The binder covers a patch of a bacterial VOC family protein made of several strands and the loops beside them. The loops present acidic residues and threonines, while a pair of tryptophans and an arginine add aromatic surface and positive charge. All structures and outcomes here are computed rather than measured, with each effect obtained by comparing the scores of predicted interfaces.

The target sequence is: MKLNQVTVTVDNMDAAIAFYERLGMTLIVHTHERYARFELPGGETFSLHLGDRPGTDGPALYFEVENVDTEYDRLRRAGIEFDTEPVTQSWLWREAWFSDPAGNRLCLYRAGENRRFPPWRKKG

The starting binder, a nanobody numbered sequentially rather than by an antibody scheme, is: QVQLVESGGGLVQAEGSLRLSCLVSGDVLIIIAMGWYRQAPGKQREFVARIASTGTTRYADSVRGRFTISKDNSKKTLYLQMGSLQPEDTAVYYCRLDSYYSYWGQGTQVTVSS

Co-folded model of the target and the binder:
Amino acid sequence: MKLNQVTVTVDNMDAAIAFYERLGMTLIVHTHERYARFELPGGETFSLHLGDRPGTDGPALYFEVENVDTEYDRLRRAGIEFDTEPVTQSWLWREAWFSDPAGNRLCLYRAGENRRFPPWRKKG
Amino acid sequence: QVQLVESGGGLVQAEGSLRLSCLVSGDVLIIIAMGWYRQAPGKQREFVARIASTGTTRYADSVRGRFTISKDNSKKTLYLQMGSLQPEDTAVYYCRLDSYYSYWGQGTQVTVSS
Repeated sequence: MKLNQVTVTVDNMDAAIAFYERLGMTLIVHTHERYARFELPGGETFSLHLGDRPGTDGPALYFEVENVDTEYDRLRRAGIEFDTEPVTQSWLWREAWFSDPAGNRLCLYRAGENRRFPPWRKKG
Repeated sequence: QVQLVESGGGLVQAEGSLRLSCLVSGDVLIIIAMGWYRQAPGKQREFVARIASTGTTRYADSVRGRFTISKDNSKKTLYLQMGSLQPEDTAVYYCRLDSYYSYWGQGTQVTVSS
């Protein structure tokens, strides 16, 4: 079983498409301005559905990169406004947070071995 | 438990000023951003102002130049300084904190009389 497709709600399809294309995603499906699907360089897919701006919190979305600081700088130069600078958290993940035009919370991150095998991993 | 408690609302004359406060209690793993929203009777909740962890601020066009958002990290408090208040600013004002999970306060009433 693989978790490799996520759908989020946006309130302006054109603005959202432009935003995710700036992140480096490739638009592969666009239907009646109500649905869009992208592929990521690693082969994962990501979709937008037109709807009301989320009034409740949706899930935070994490995008793994090789180097958070380098990608943070690149995306800032491309016009992405980040909510945090890159920070290494006490759980050993390096993270930088930002938002899409609809307010969906997004995180650039790198955790290396600490994603699956942190020092506190539950032992089986 | 994370809680947001607003204060500072009340009745004020047109052209008057108020300062809203929002105290964050409990342990928050990270603070991505904080902000203020408002809801007038019969209307949808609307964005007022936001301050990111970086200190970058954003304002709704209707309040730009009149309202100032700020924070005091040592006191875990968010502020909204409201000036040149008009009757159309009458609403319940809500504090919001964005972390891994987003939190809302219960709101504080602001009423601007003509």

At the outset, the binder's CDR1 rests on target W91, W97 and D83. CDR2 hydrogen-bonds to target D83, backbone to backbone, and its R50 forms a salt bridge with the same aspartate. CDR3 reaches the target's tryptophans, D57, E95 and R105. A script chooses the changes, all in the binder, and each design is built on and compared with the current lead, initially this starting sequence.

I32F+T56K+R58K+S102G is predicted to destabilize the complex severely. Binder I32, in CDR1, lies against target D83 and W97, whereas the other three residues have little or no contact. The variant cannot be placed reliably on the target. A phenylalanine ring may fit the isoleucine's site poorly, but the changes cannot be separated, and the starting design remains the lead.

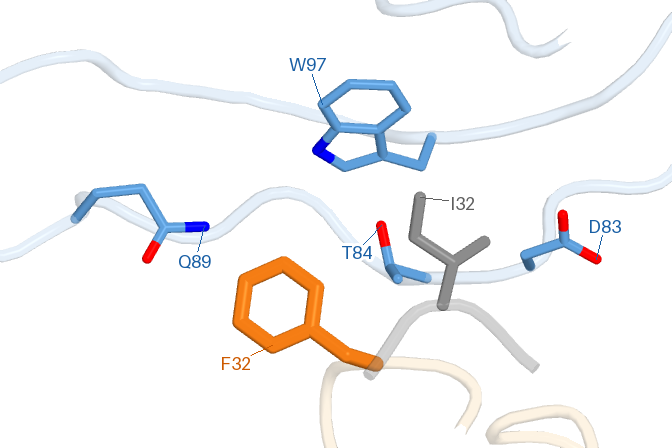
I32F near target D83, T84, Q89 and W97, with the old side chain gray, the new one orange and target residues blue. Each close-up shows one of several predicted models, with close polar atoms joined by dashes; only those that persist from model to model count as bonds in the text.

I30P+T56R+Y100V gives a predicted gain and becomes the current lead. In CDR2, binder T56 only grazes target E81, but arginine forms salt bridges with E81 and D83 and hydrogen-bonds to the F82 backbone. A long cationic side chain suits this acidic loop. In CDR1, P30 settles against target W91 and W97. In CDR3, V100 gives up the tyrosine's contacts with target W91 and E95, while keeping W97 and a backbone hydrogen bond to R105. The arginine is a plausible contributor, though its share is not isolated.

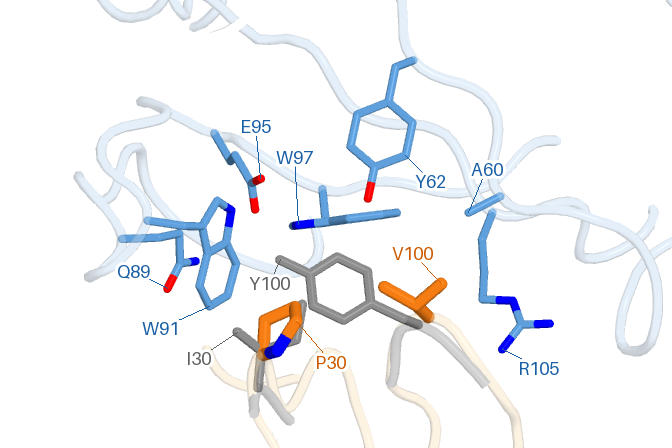
Y100V and I30P with target Q89, W91, E95, W97 and R105.

S102N leaves predicted affinity essentially unchanged and is not kept. This CDR3 serine hydrogen-bonds to target R105. The longer asparagine also reaches target D57 and the T56 backbone, and binder R96 regains its original salt bridge with D57. The added bonds may simply replace ones these groups would make with water.

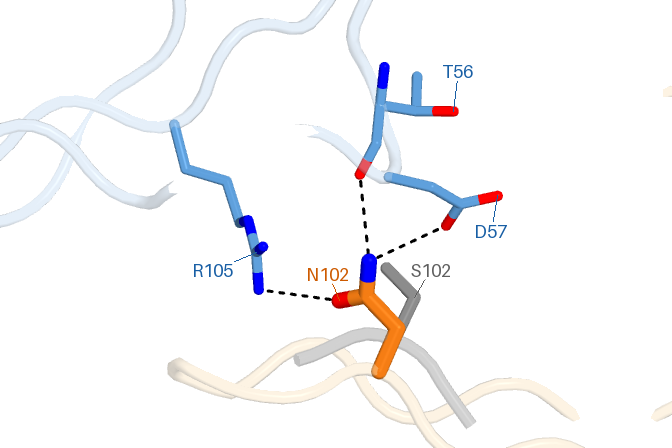
S102N with target T56, D57 and R105.

A52L+S99D+S102E is expected to hurt badly and is discarded. In the lead, A52 of CDR2 sits against target D83, and both CDR3 serines hydrogen-bond to target R105, S99 through its backbone. No dependable binding mode emerges for the variant. Acids might seem suited to the arginine, but target D57 is also near and could repel them, and leucine may crowd the alanine's site.

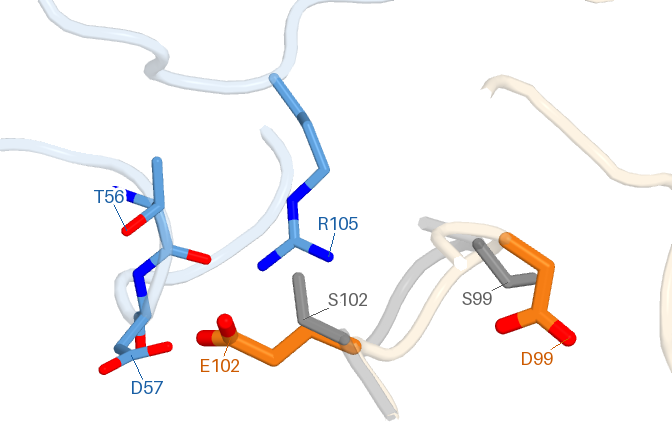
S102E and S99D, laid onto the earlier design's pose, with target T56, D57 and R105.

T54I is predicted to stabilize the complex and is carried forward. The CDR2 backbone keeps its hydrogen bond to the backbone of target D83, while side-chain packing spreads from T84 to include D83 and E85. This gain belongs to a single change. Isoleucine probably covers the nonpolar parts of the loop more fully, since even acidic residues offer carbon atoms to pack against.

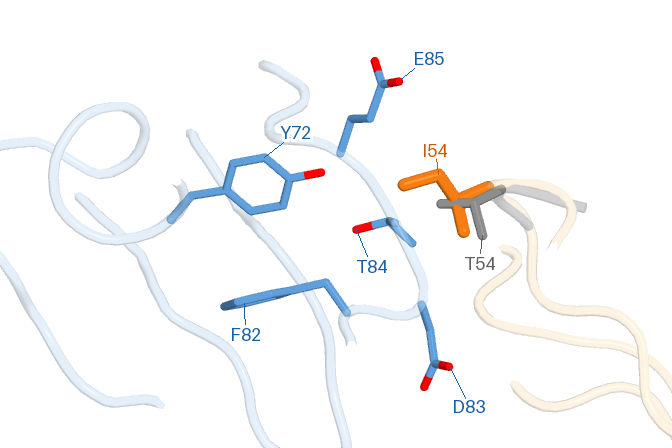
T54I with target Y72, F82, D83, T84 and E85.

L29Y+R96W+Y101I+S102N is superior by the score and takes over as the current lead. In CDR1, Y29 retains the leucine's contact with target W91. In CDR3, R96 only brushes target T56, whereas tryptophan packs against it, joined by N102 and framework Y37. N102 also bonds to that threonine's backbone. Binder residues 99, 101 and 102 lose hydrogen bonds to target R105, and P30 leaves target W97. Enclosing the threonine may outweigh these losses. S102N was neutral alone, which suggests that the gain needs at least one of its companions.

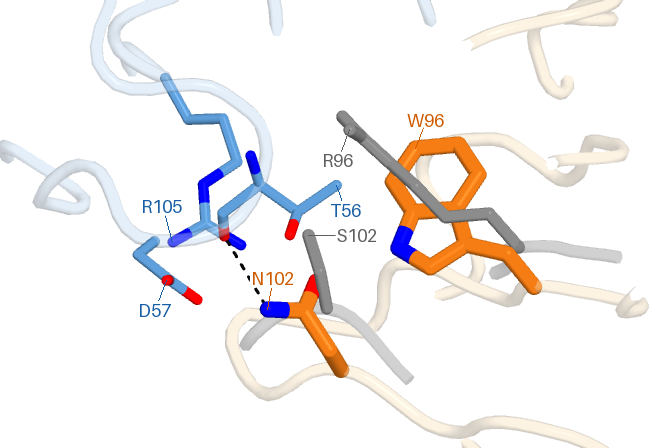
S102N and R96W with target T56, D57 and R105.

I32F+I54S+D98N brings a large predicted loss and is dropped. In the lead, the two isoleucines flank target D83, and D98 of CDR3 forms a salt bridge with target R105. The variant has no trustworthy modelled position. Serine offers less packing surface, asparagine lacks the charge, and a ring again occupies position 32, so any of them could contribute.

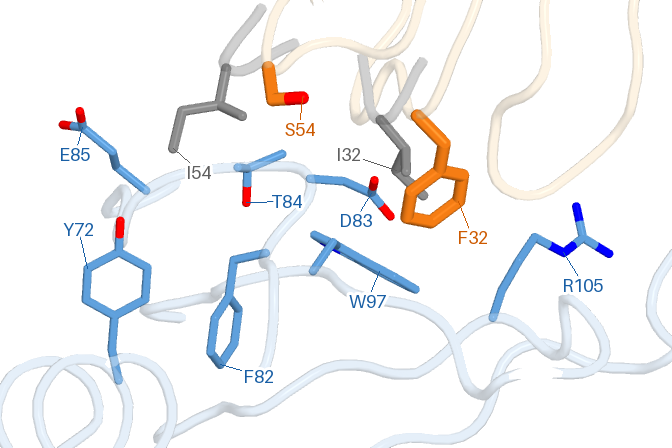
I32F and I54S with target D83, T84, E85 and W97.

I31V+I32W+R50S+I54V is far inferior by the score, so the lead stands. Binder I31 hardly meets the target, but I32, R50 and I54 all engage target D83. Again the prediction cannot settle on an arrangement. Removing the charge at 50, shortening 54 and enlarging 32 plausibly disrupt the fit around that aspartate.

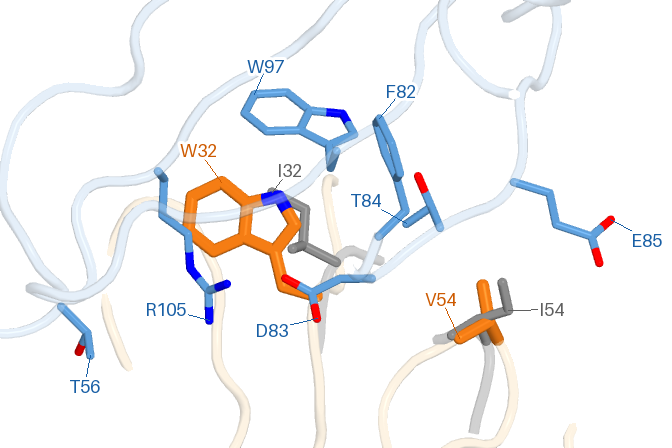
I54V and I32W with target D83, T84, E85 and W97.

With I54L+D98E+V100F, predicted affinity is much lower, and the changes are set aside. Binder L54 keeps the backbone bond and packs along target F82 to E85, while F100 adds contact with target W91. However, E98 touches target R105 without the aspartate's salt bridge, and framework Y37 and W104 lose contact with target T56. The larger CDR3 side chains may shift the binder away from that threonine, though the cause is not isolated.

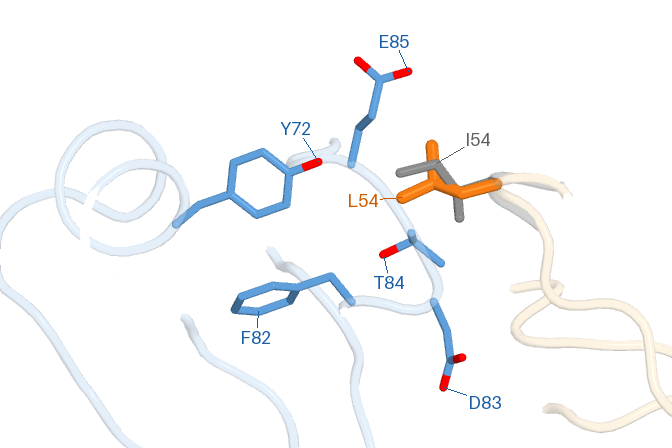
I54L with target Y72, F82, D83, T84 and E85.

A52Y is expected to hurt and is not adopted. The tyrosine still lies against target D83, but binder R50 loses its salt bridge to that residue. New contacts, from binder S53 to target T84 and from binder N102 to target D57, do not compensate. The ring probably takes up too much room beside the aspartate.

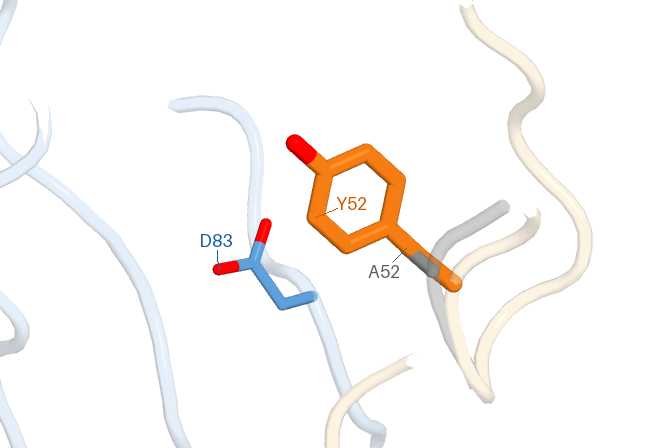
A52Y with target D83.

Y29T+I32H+I54V+I101F is predicted to destabilize the complex strongly, leaving the lead in place. Binder T29 no longer holds target W91. H32 hydrogen-bonds to target W97 but trades D83 for T84, and framework W104 loses target T56. V54 keeps the isoleucine's contacts, and position 101 remains peripheral. The loss may therefore stem mainly from CDR1, with a new hydrogen bond unable to replace nonpolar packing.

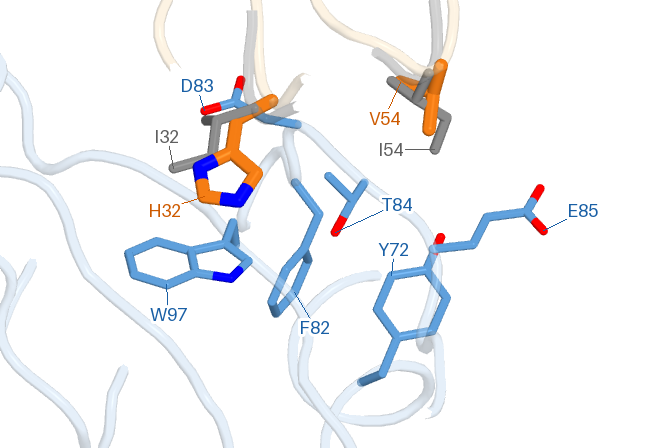
I54V and I32H with target D83, T84, E85 and W97.

D98Y makes no appreciable difference to the score and is not retained. In place of the salt bridge to target R105, tyrosine packs against and hydrogen-bonds to that arginine, also reaching target T56 and the G103 backbone. Binder I32 and S99 gain contact with target R105, but binder R50 loses its salt bridge, and Y37 and N102 lose packing on target T56. Gains and losses seem to cancel, so neither salt bridge appears indispensable.

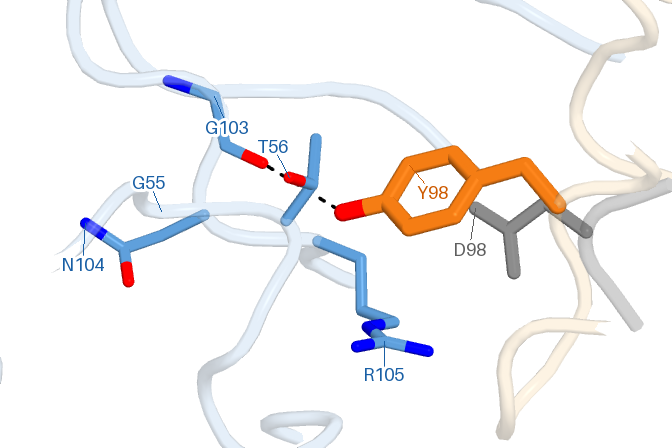
D98Y with target T56, G103 and R105.

I32Y+R50K+R56K produces a steep predicted loss and is rejected. Binder K50 preserves the salt bridge to target D83, but K56 barely reaches target E81, forfeiting the arginine's network. Lysine has the same charge without the broad guanidinium group that can bond to several partners. Y32 shifts from target D83 to T84 and hydrogen-bonds to W97. Binder D98 now lies near the like-charged target D83, while Y29 and V100 lose the target's tryptophans, suggesting a disturbance across the interface.

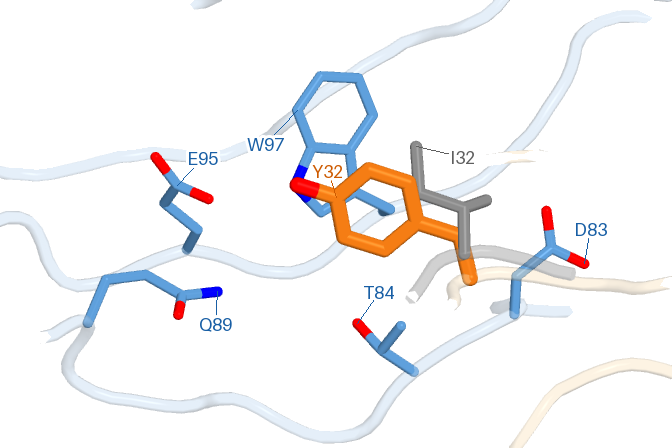
I32Y with target D83, T84, Q89, E95 and W97.

S53K is expected neither to help nor to hurt, and the lead keeps its serine. The backbone bond from this CDR2 position to target D83 persists. Lysine adds packing on target T84, while binder D98 loses packing on target R105. The position seems to work through its main chain, and the added charge finds no salt bridge.

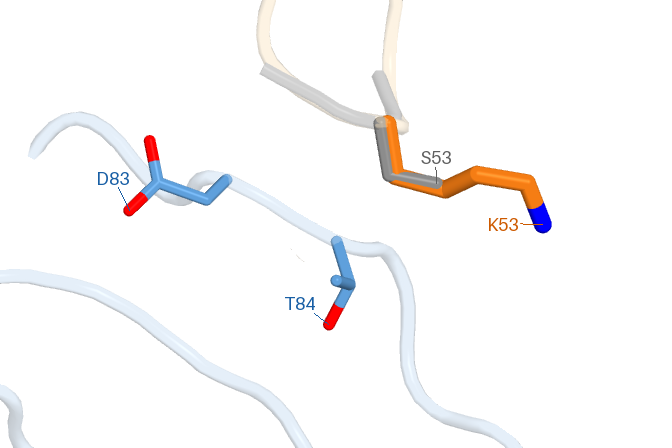
S53K with target D83 and T84.

I32L+A52V+I54L scores about level with the current lead and does not replace it. Binder L32 keeps target W97 and exchanges D83 for R105, V52 stays against D83, and L54 spreads along F82 to E85. Binder R50 loses its salt bridge, and binder R58 comes near the like-charged target R53. These aliphatic replacements appear tolerable together, which suggests that I54L alone does not explain the earlier loss with D98E and V100F.

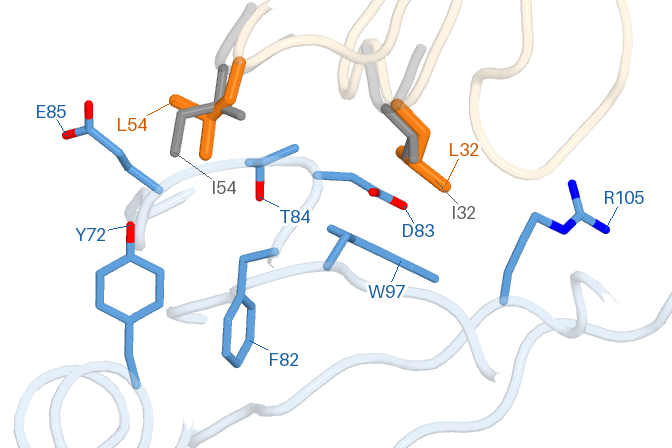
I54L and I32L with target F82, D83, T84, E85, W97 and R105.

Y29L+I32F+I54T+R56T has far lower predicted affinity and is not carried forward. It restores three starting residues, giving up the tyrosine against target W91, the isoleucine against D83 and T84, and the arginine that bridges E81 and D83. No credible placement is found. The starting design accommodates those restored residues, so suspicion falls again on F32, although it is never tried alone.

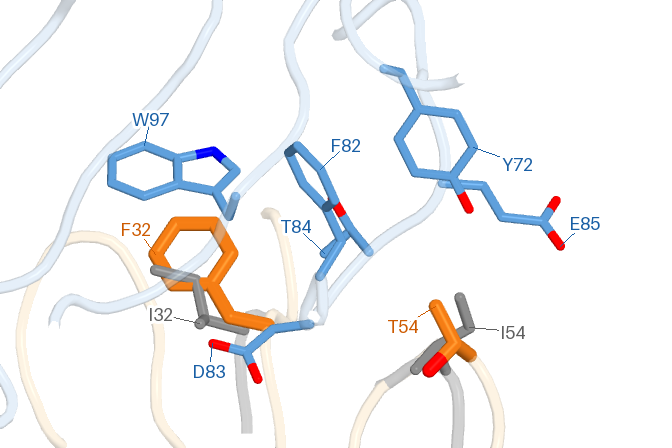
I54T and I32F with target D83, T84, E85 and W97.

The best design overall carries L29Y+I30P+T54I+T56R+R96W+Y100V+Y101I+S102N. It is far superior to the start by the score, and its interface is predicted with confidence.

Its sequence is: QVQLVESGGGLVQAEGSLRLSCLVSGDVYPIIAMGWYRQAPGKQREFVARIASIGRTRYADSVRGRFTISKDNSKKTLYLQMGSLQPEDTAVYYCWLDSVINYWGQGTQVTVSS

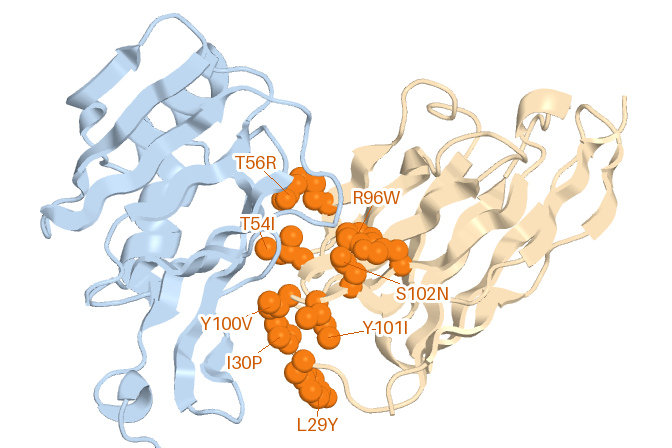
The whole final complex, with the target pale blue, the binder pale orange and side chains that differ from the start as orange spheres.

The predictions favor a binder that grips the target's acidic loop around D83. CDR2 supplies backbone hydrogen bonds from positions 53 and 54, a sizeable aliphatic residue at 54, a small one at 52, and arginines at 50 and especially 56. Isoleucine at 54 has the most direct support, as a gain made alone. Against target W91 and W97, the favored arrangement uses tyrosine at binder position 29, proline at 30, an aliphatic residue at 32 and valine at 100. Target T56 is enclosed by binder W96, N102 and framework Y37 and W104, while target R105 accepts either aspartate or tyrosine at binder position 98.

The predictions argue against a bulky ring at binder position 52 and against aromatic residues at 32, which accompany a large loss every time, though always alongside other changes. Exchanges that preserve charge, such as lysine at 56 or glutamate at 98, also deserve caution, because the modelled salt bridges do not survive them. Extra polar contacts bring no predicted benefit by themselves, so fit appears to matter more than their number.